# Designing a minibinder for Crotalus pregnancy-specific beta-1-glycoprotein 11-like

The surface that the binder covers on Crotalus pregnancy-specific beta-1-glycoprotein 11-like is a stretch of beta strands and adjoining loops, where aromatic side chains lie among charged and polar ones. The binder is an 89-residue miniprotein that meets it with strands and loops of its own. All structures and outcomes here are computed rather than measured, and real binding may differ.

Target sequence: MRWSGLILAVLTLASNFHPSEALRIVQFPPNPQVGRTVFLHVEDAQFPIQCDWFRGNGVNRNRQILKTEYNQVTARGPAYTGREDLWRGCALKIQNVQASDSGPYTLSMLELRGSEFITAVGHLQVSS

Starting binder: EKYEIEELETDDGLKLEPLIVESLEEVDGYLPASLIFKYDNKLFSVNVFGTKAEVKDEDEIEFTAEQRLTKKGKKHPIKAKVKKVEEEQ

Modelled complex:
Amino acid sequence: MRWSGLILAVLTLASNFHPSEALRIVQFPPNPQVGRTVFLHVEDAQFPIQCDWFRGNGVNRNRQILKTEYNQVTARGPAYTGREDLWRGCALKIQNVQASDSGPYTLSMLELRGSEFITAVGHLQVSS
Amino acid sequence: EKYEIEELETDDGLKLEPLIVESLEEVDGYLPASLIFKYDNKLFSVNVFGTKAEVKDEDEIEFTAEQRLTKKGKKHPIKAKVKKVEEEQ
């Protein structure tokens, strides 16, 4: 499918419902070890167009890791270590993960058919 | 390496219409993928994660994920089966 046809299909057919529960951020793999790659991925996210990740609880520009718009990095904030990147669906990919990466992470996300930013908090627990 | 989707269904056997598999690239023994599929005339996007230990034969990989298909519905376990496509030289 050509990308212009995909965009039109997404605009006409995409789901933009929010579940009755808050959006869930899940780490993968479930027991990440120091030095490996981990994903913090967002369940039920539908066609996000802006992804803004922060260390800690809550949106805070002093703890921004990175932001993307339409799958392009548009900001790297003070919490960016050089080991983070974004994957599909606003998933945060962290390479060479360290024990100090453990803790809460906050996502501020805008979906293609959404009119408001959605905030979710997840936790990363690194083994060893 | 390139993969094609052979099957995409819920745990209770609902068939989902796969449209796009975005590139599978191995990361530390995992094969992450982003799938776009159609159900009930709506489009959905889901990330799936597989390992080589989940391969039933050399060229097939099964993934699982959870996805709501309706606003107030439960999360459905979703199985995606993909097959590796051989590149010819």
């Amino acid at each position: 499918m050509r990308w212009s046809g995909l965009i039109l299909a997404v605009l006409t057919l995409a789901s933009n419902f929010h579940p009755s529960e808050a959006l869930r951020i899940v780490q993968f793999p479930p027991n990440p070890q120091v030095g490996r790659t981990v994903f913090l991925h967002v369940e039920d996210a539908q066609f996000p167009i802006q992804c803004d990740w922060f260390r800690g609880n809550g949106v805070n520009r002093n703890r921004q890791i990175l932001k993307t718009e339409y799958n392009q990095v548009t900001a790297r904030g003070p919490a960016y270590t050089g080991r983070e990147d974004l994957w599909r669906g606003c998933a945060l990919k962290i390479q060479n993960v360290q024990a100090s990466d453990s803790g809460p992470y906050t996502l501020s996300m805008l979906e293609l058919r959404g009119s408001e930013f959605i905030t979710a908090v997840g936790h990363l627990q690194v083994s060893s | 390496e390139k993969y094609e989707i052979e099957e995409l269904e819920t745990d209770d056997g609902l068939k989902l219409e796969p449209l796009i598999v975005e590139s599978l690239e191995e990361v530390d023994g995992y094969l992450p993928a982003s799938l776009i599929f159609k159900y009930d005339n709506k489009l959905f996007s889901v990330n799936v994660f597989g390992t080589k230990a989940e391969v039933k034969d050399e060229d097939e990989i099964e993934f699982t994920a959870e996805q709501r298909l309706t606003k107030k519905g439960k999360k459905h376990p979703i199985k995606a089966k993909v097959k590796k496509v051989e590149e010819e030289q």

Each step makes substitutions in the incumbent, the best binder so far.

## 1. F49Q/K75Y

Problem: Binder F49, in strand 4, rests against target F28, F39 and H41. Binder loop residue K75 pairs with target E43, close to the like-charged R24. Which is predicted to bind more strongly, F49Q/K75Y or the incumbent?

Solution: The incumbent, by far. The variant has no reliable placement on the target. Lost aromatic packing is a plausible cause, but the two substitutions cannot be judged separately.

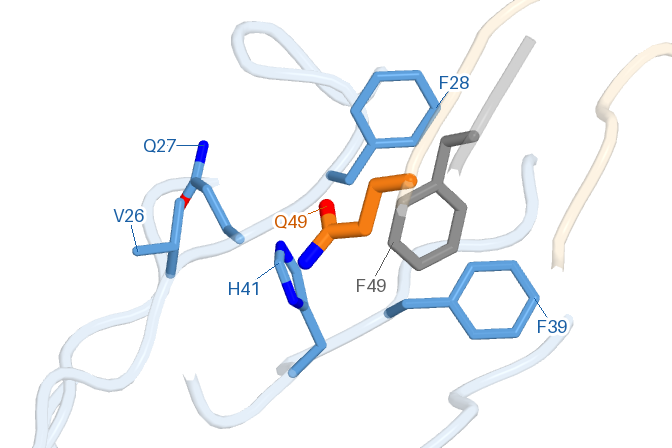
F49Q is laid onto the incumbent's pose near target F28, F39 and H41, with the old side chain gray, the new one orange and target residues blue. Each close-up shows one of several predicted models, with close polar atoms joined by dashes; the discussion ignores those that don't recur across predictions.

## 2. R68M

Problem: Binder loop residue R68 touches target F17 and P19 and forms salt bridges with E21 and D44. Does R68M bind more tightly than the incumbent?

Solution: No, predicted binding is weaker. M68 finds no lasting partner, the binder shifts, and its L43 loses backbone hydrogen bonds to the target. A neutral side chain probably serves these acidic residues poorly.

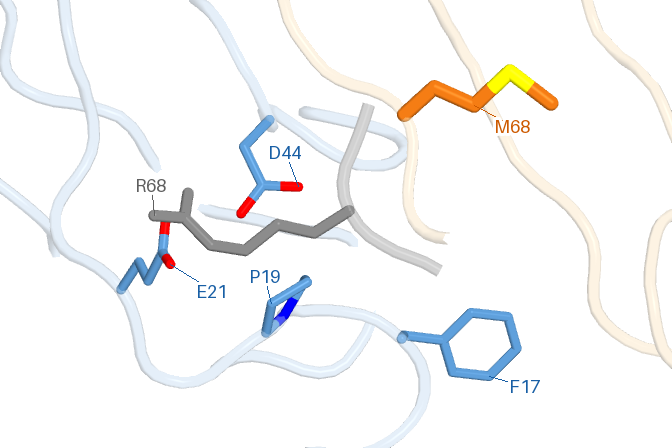
R68M is shown with target F17, P19, E21 and D44.

## 3. E22R

Problem: Binder E22, in strand 2, forms a salt bridge with target R88. What does E22R do to affinity?

Solution: Computed affinity decreases. R22 lies against target R88 and the pose shifts, probably because an attraction has become a repulsion between positive charges.

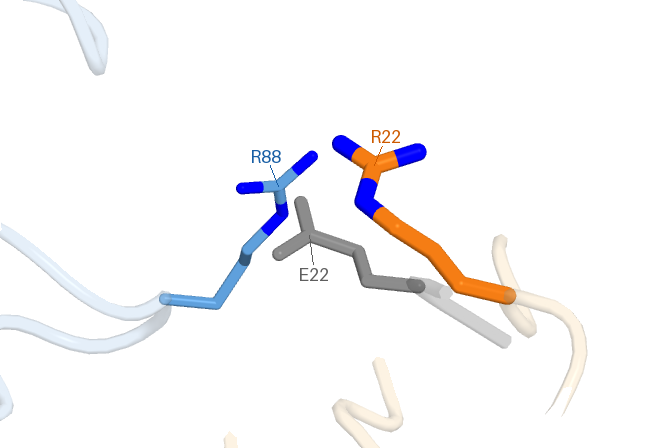
E22R is shown beside target R88 in the variant's pose.

## 4. S23E

Problem: Binder S23, in strand 2, only grazes target W87. Following S23E, how does the binder compare with the incumbent?

Solution: It is predicted to bind better and becomes the incumbent. E23 lies against target W87 and R88 and forms a salt bridge with the arginine. Fuller contact with this pair may explain the gain, though this step cannot separate packing from charge.

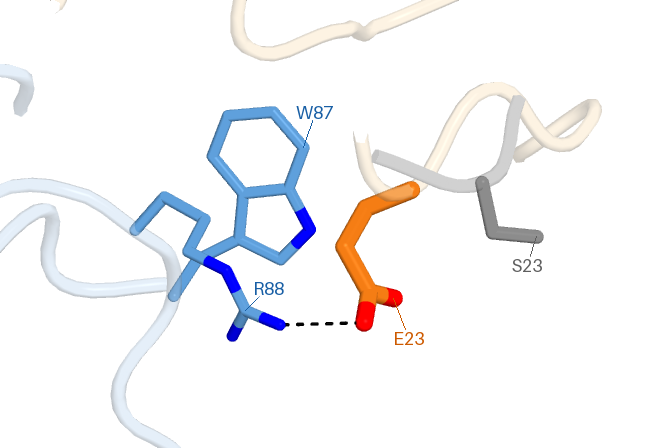
S23E is shown with target W87 and R88.

## 5. F49R

Problem: Binder F49 sits among the rings of target F28, F39 and H41. Does F49R favor binding or disfavor it?

Solution: It strongly disfavors predicted binding, and no dependable pose emerges. Arginine is large, but its flexible, charged side chain is probably a poor replacement for a phenyl ring in this largely nonpolar patch.

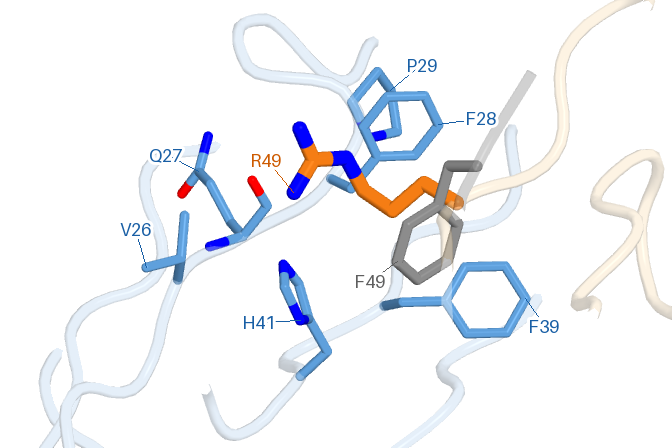
F49R is laid onto the incumbent's pose near target F28, F39 and H41.

## 6. P32E/K71N

Problem: Binder P32, in strand 3, contacts target F39 and W87, while binder loop residue K71 brushes target S20. How does P32E/K71N rank against the incumbent?

Solution: The incumbent is expected to bind far more strongly, and the variant's position is uncertain. A carboxylate may be unwelcome beside two aromatic rings, but either substitution could be responsible.

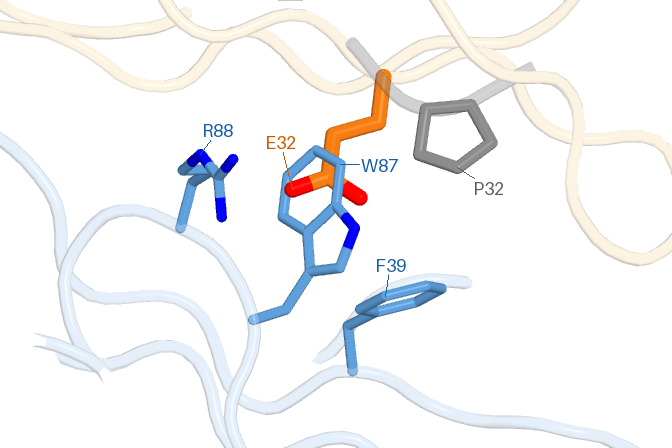
P32E is laid onto the incumbent's pose near target F39, W87 and R88.

## 7. F44I

Problem: Binder F44, in strand 4, leans on target Q46. Does the F44I variant bind more tightly?

Solution: No, modelled binding is much weaker, with no settled pose. Isoleucine is hydrophobic too, which suggests that the size or flat shape of the ring matters.

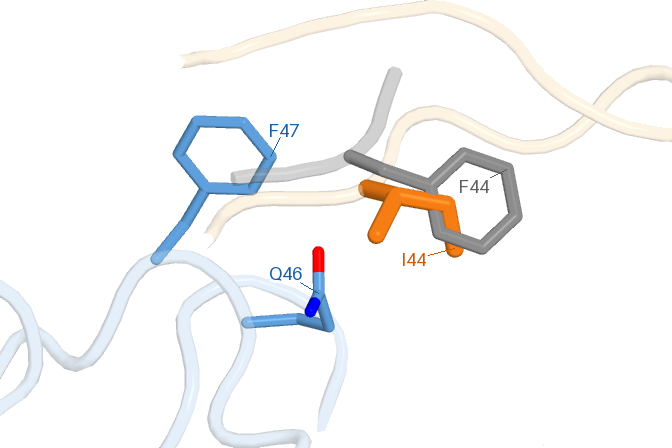
F44I is laid onto the incumbent's pose near target Q46 and F47.

## 8. Q67H

Problem: Binder Q67, in strand 5, makes only glancing contact with target D44 and Q46. How does Q67H affect affinity?

Solution: Predicted affinity falls sharply. H67 presses against target D44, but the binder moves, breaking the salt bridges from its E23 to target R88 and from its R68 to target E21. Accommodating the rigid ring may cost contacts elsewhere.

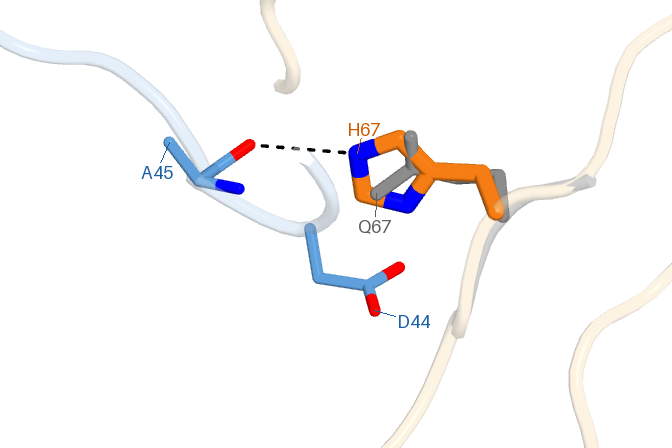
Q67H is shown with target D44 and A45 in the variant's pose.

## 9. N47D

Problem: Binder N47, in strand 4, touches target W87 and hydrogen-bonds to the backbone of R88. After N47D, how does the binder compare with the incumbent?

Solution: It is predicted to bind worse. D47 only skims target H41, W87 and R88, and binder E23 loses its packing with W87. Aspartate has nearly the same shape as asparagine, so the likely causes are its charge and the missing hydrogen-bond donor.

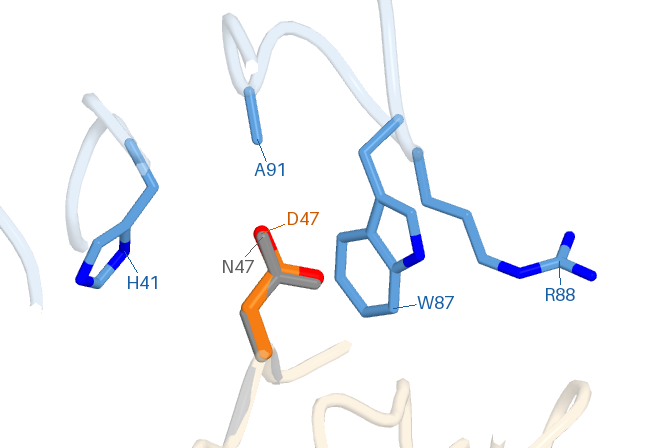
N47D is shown with target H41, W87, R88 and A91 in the variant's pose.

## 10. S34W

Problem: Binder S34, in strand 3, lies against target R88. Does S34W help binding or hinder it?

Solution: It hinders modelled binding. W34 reaches target W3 as well as R88, and in the shifted pose binder L43 gains backbone hydrogen bonds. However, binder E23 loses its hold on target W87 and R88. The bulky indole probably displaces more useful contacts than it adds.

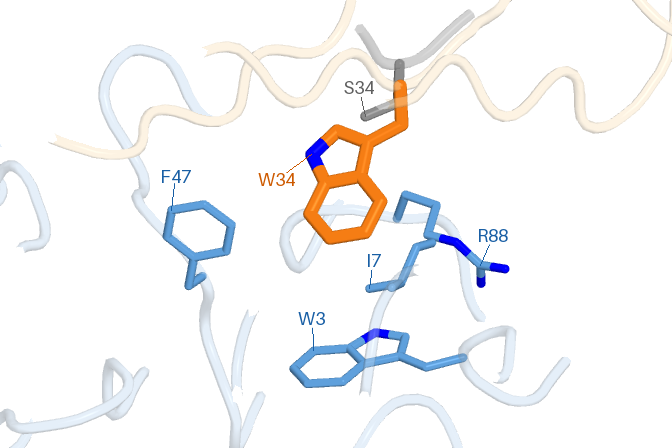
S34W is shown with target W3, I7, F47 and R88 in the variant's pose.

## 11. D28E

Problem: Binder loop residue D28 touches target R36 and hydrogen-bonds to the backbone of T37. Which binds more strongly, D28E or the incumbent?

Solution: The prediction favors the incumbent by a wide margin and gives the variant no trustworthy pose. The charge is unchanged, so the extra methylene may carry the carboxylate past its hydrogen-bond partner.

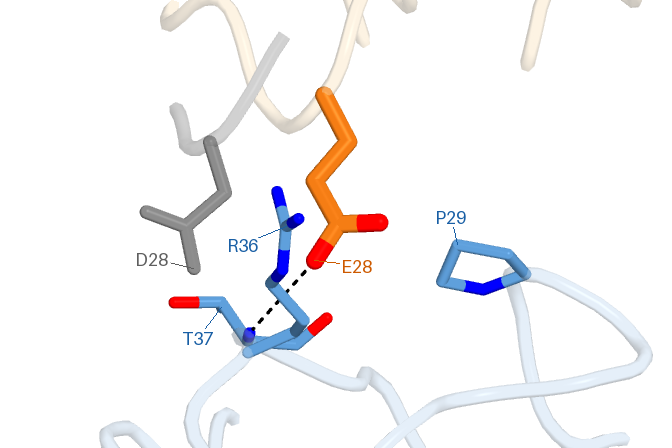
D28E is shown with target P29, R36 and T37.

## 12. F49D

Problem: Binder F49 contacts target F28, F39 and H41 from strand 4. Does F49D give tighter binding than the incumbent?

Solution: No, predicted binding is far weaker, and the variant cannot be placed with confidence. Every variant with a polar or charged residue here has fared badly, whatever the sign, which points to a need for nonpolar packing.

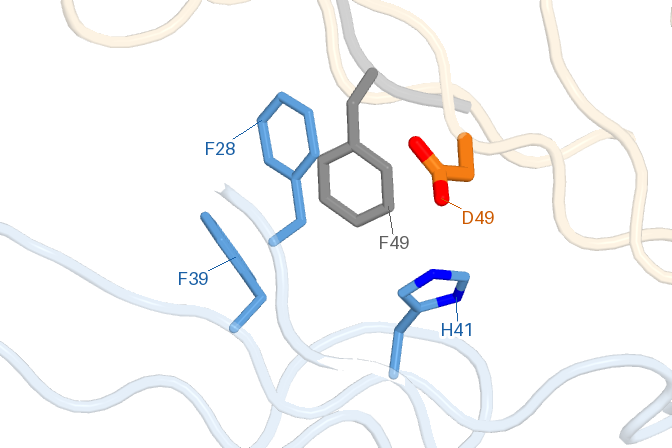
F49D is laid onto the incumbent's pose near target F28, F39 and H41.

## 13. I36A

Problem: Binder I36, in strand 3, rests on target F47. What effect does I36A have on affinity?

Solution: Computed affinity drops steeply, leaving no well-defined complex. Alanine is probably too short to cover the target's ring as isoleucine does.

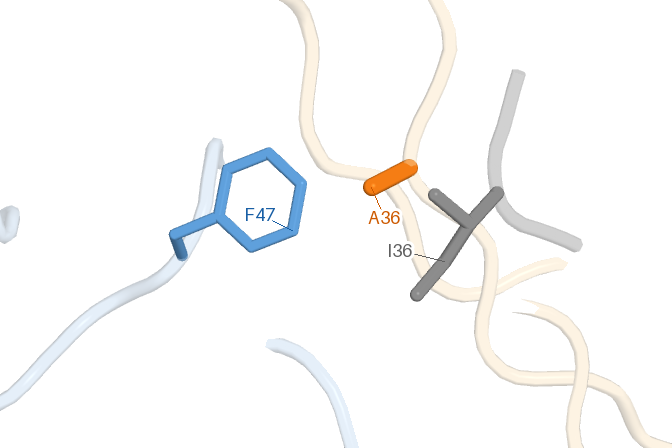
I36A is laid onto the incumbent's pose beside target F47.

## 14. K71Q

Problem: Binder loop residue K71 scarcely reaches target S20. With K71Q, how does the binder compare with the incumbent?

Solution: It is expected to bind far worse and has no reliable pose. So faint a contact does not explain the loss. The result also cautions against blaming P32E alone in step 6, where K71 changes too.

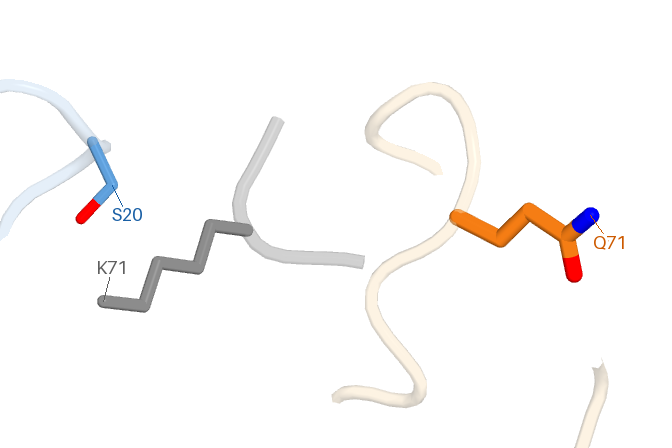
K71Q is laid onto the incumbent's pose beside target S20.

## 15. E23A

Problem: Binder E23, in strand 2, contacts target W87 and forms a salt bridge with R88. Does E23A favor binding or disfavor it?

Solution: It favors predicted binding, and the variant becomes the incumbent. A23 still lies against both target residues, although its salt bridge is gone, as is the one from binder R68 to target E21. Since glutamate improves on serine and alanine on glutamate, nonpolar contact near the backbone seems to matter more here than charge.

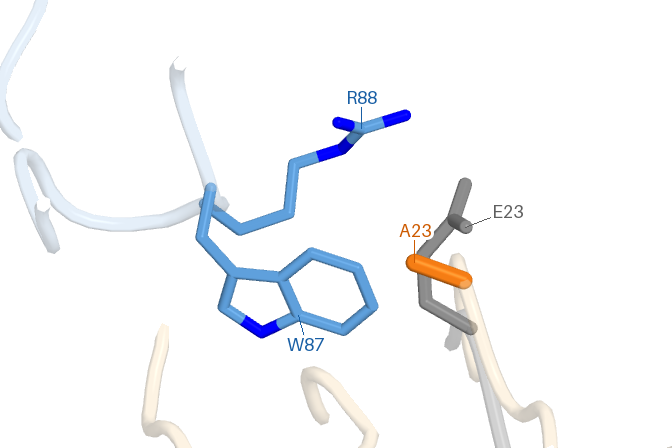
E23A is shown with target W87 and R88.

## 16. F44L

Problem: Binder F44 meets target Q46 from strand 4. How does F44L rank against the incumbent?

Solution: The incumbent is modelled as much the stronger binder, and the variant finds no convincing placement. Neither leucine nor isoleucine stands in for phenylalanine. The contact with Q46 hardly explains so large a loss, so the ring may also support the binder's own structure.

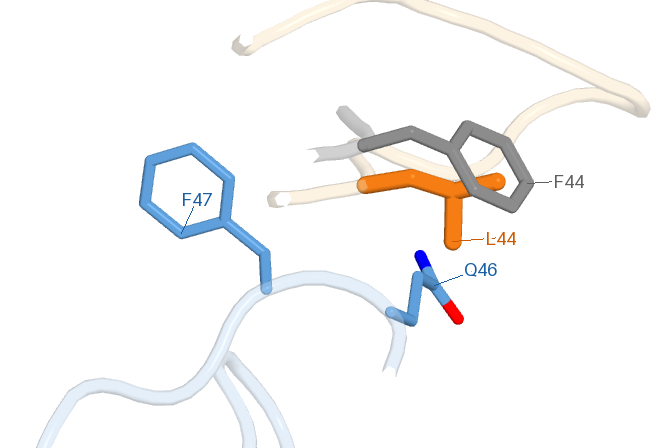
F44L is laid onto the incumbent's pose near target Q46 and F47.

## 17. P32V/S34N

Problem: In strand 3, binder P32 contacts target F39 and W87, and binder S34 contacts target R88. Does P32V/S34N bind more tightly than the incumbent?

Solution: Yes, it is predicted to, and both substitutions are kept. V32 and N34 retain the same partners, while binder N47 gains a hydrogen bond to target W87. Valine generally suits a strand better than proline, and asparagine is far less bulky than the tryptophan tried earlier, but neither can be credited alone.

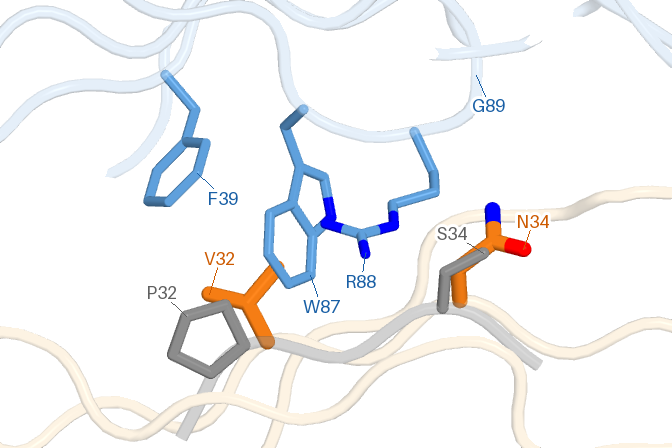
P32V/S34N is shown with target F39, W87, R88 and G89.

## The resulting design

The best design carries S23A/P32V/S34N. It has a confidently modelled interface and is predicted to bind far better than the starting binder.

Final binder: EKYEIEELETDDGLKLEPLIVEALEEVDGYLVANLIFKYDNKLFSVNVFGTKAEVKDEDEIEFTAEQRLTKKGKKHPIKAKVKKVEEEQ

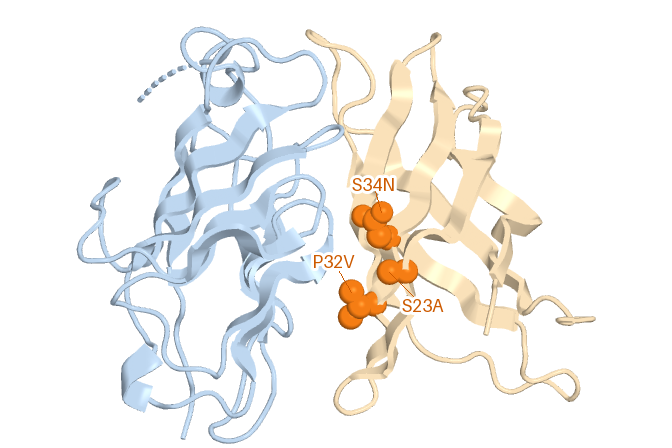
The final complex shows the target in pale blue and the binder in pale orange, with the side chains of S23A/P32V/S34N as orange spheres.

## What this target wants from a binder

The predictions favor nonpolar cover for the target's rings. Binder F49 meets target F28 and H41, binder I36 meets target F47, and binder V32, tested only together with N34, meets target F39 and W87. At binder position 44, phenylalanine is preferred to either aliphatic replacement.

Around target W87 and R88, they favor a compact alanine at binder position 23, a hydrogen-bonding amide at 47, a modest side chain at 34, and glutamate over arginine at 22. In the binder's loops, they favor the short D28 against the backbone of target T37 and the positive R68 facing target D44.

They argue against polar or charged residues at binder position 49, a bulky ring at 34, a shorter side chain at 36 and a longer one at 28. They also favor leaving binder Q67 and K71 alone, since even positions with light contacts can be costly to change.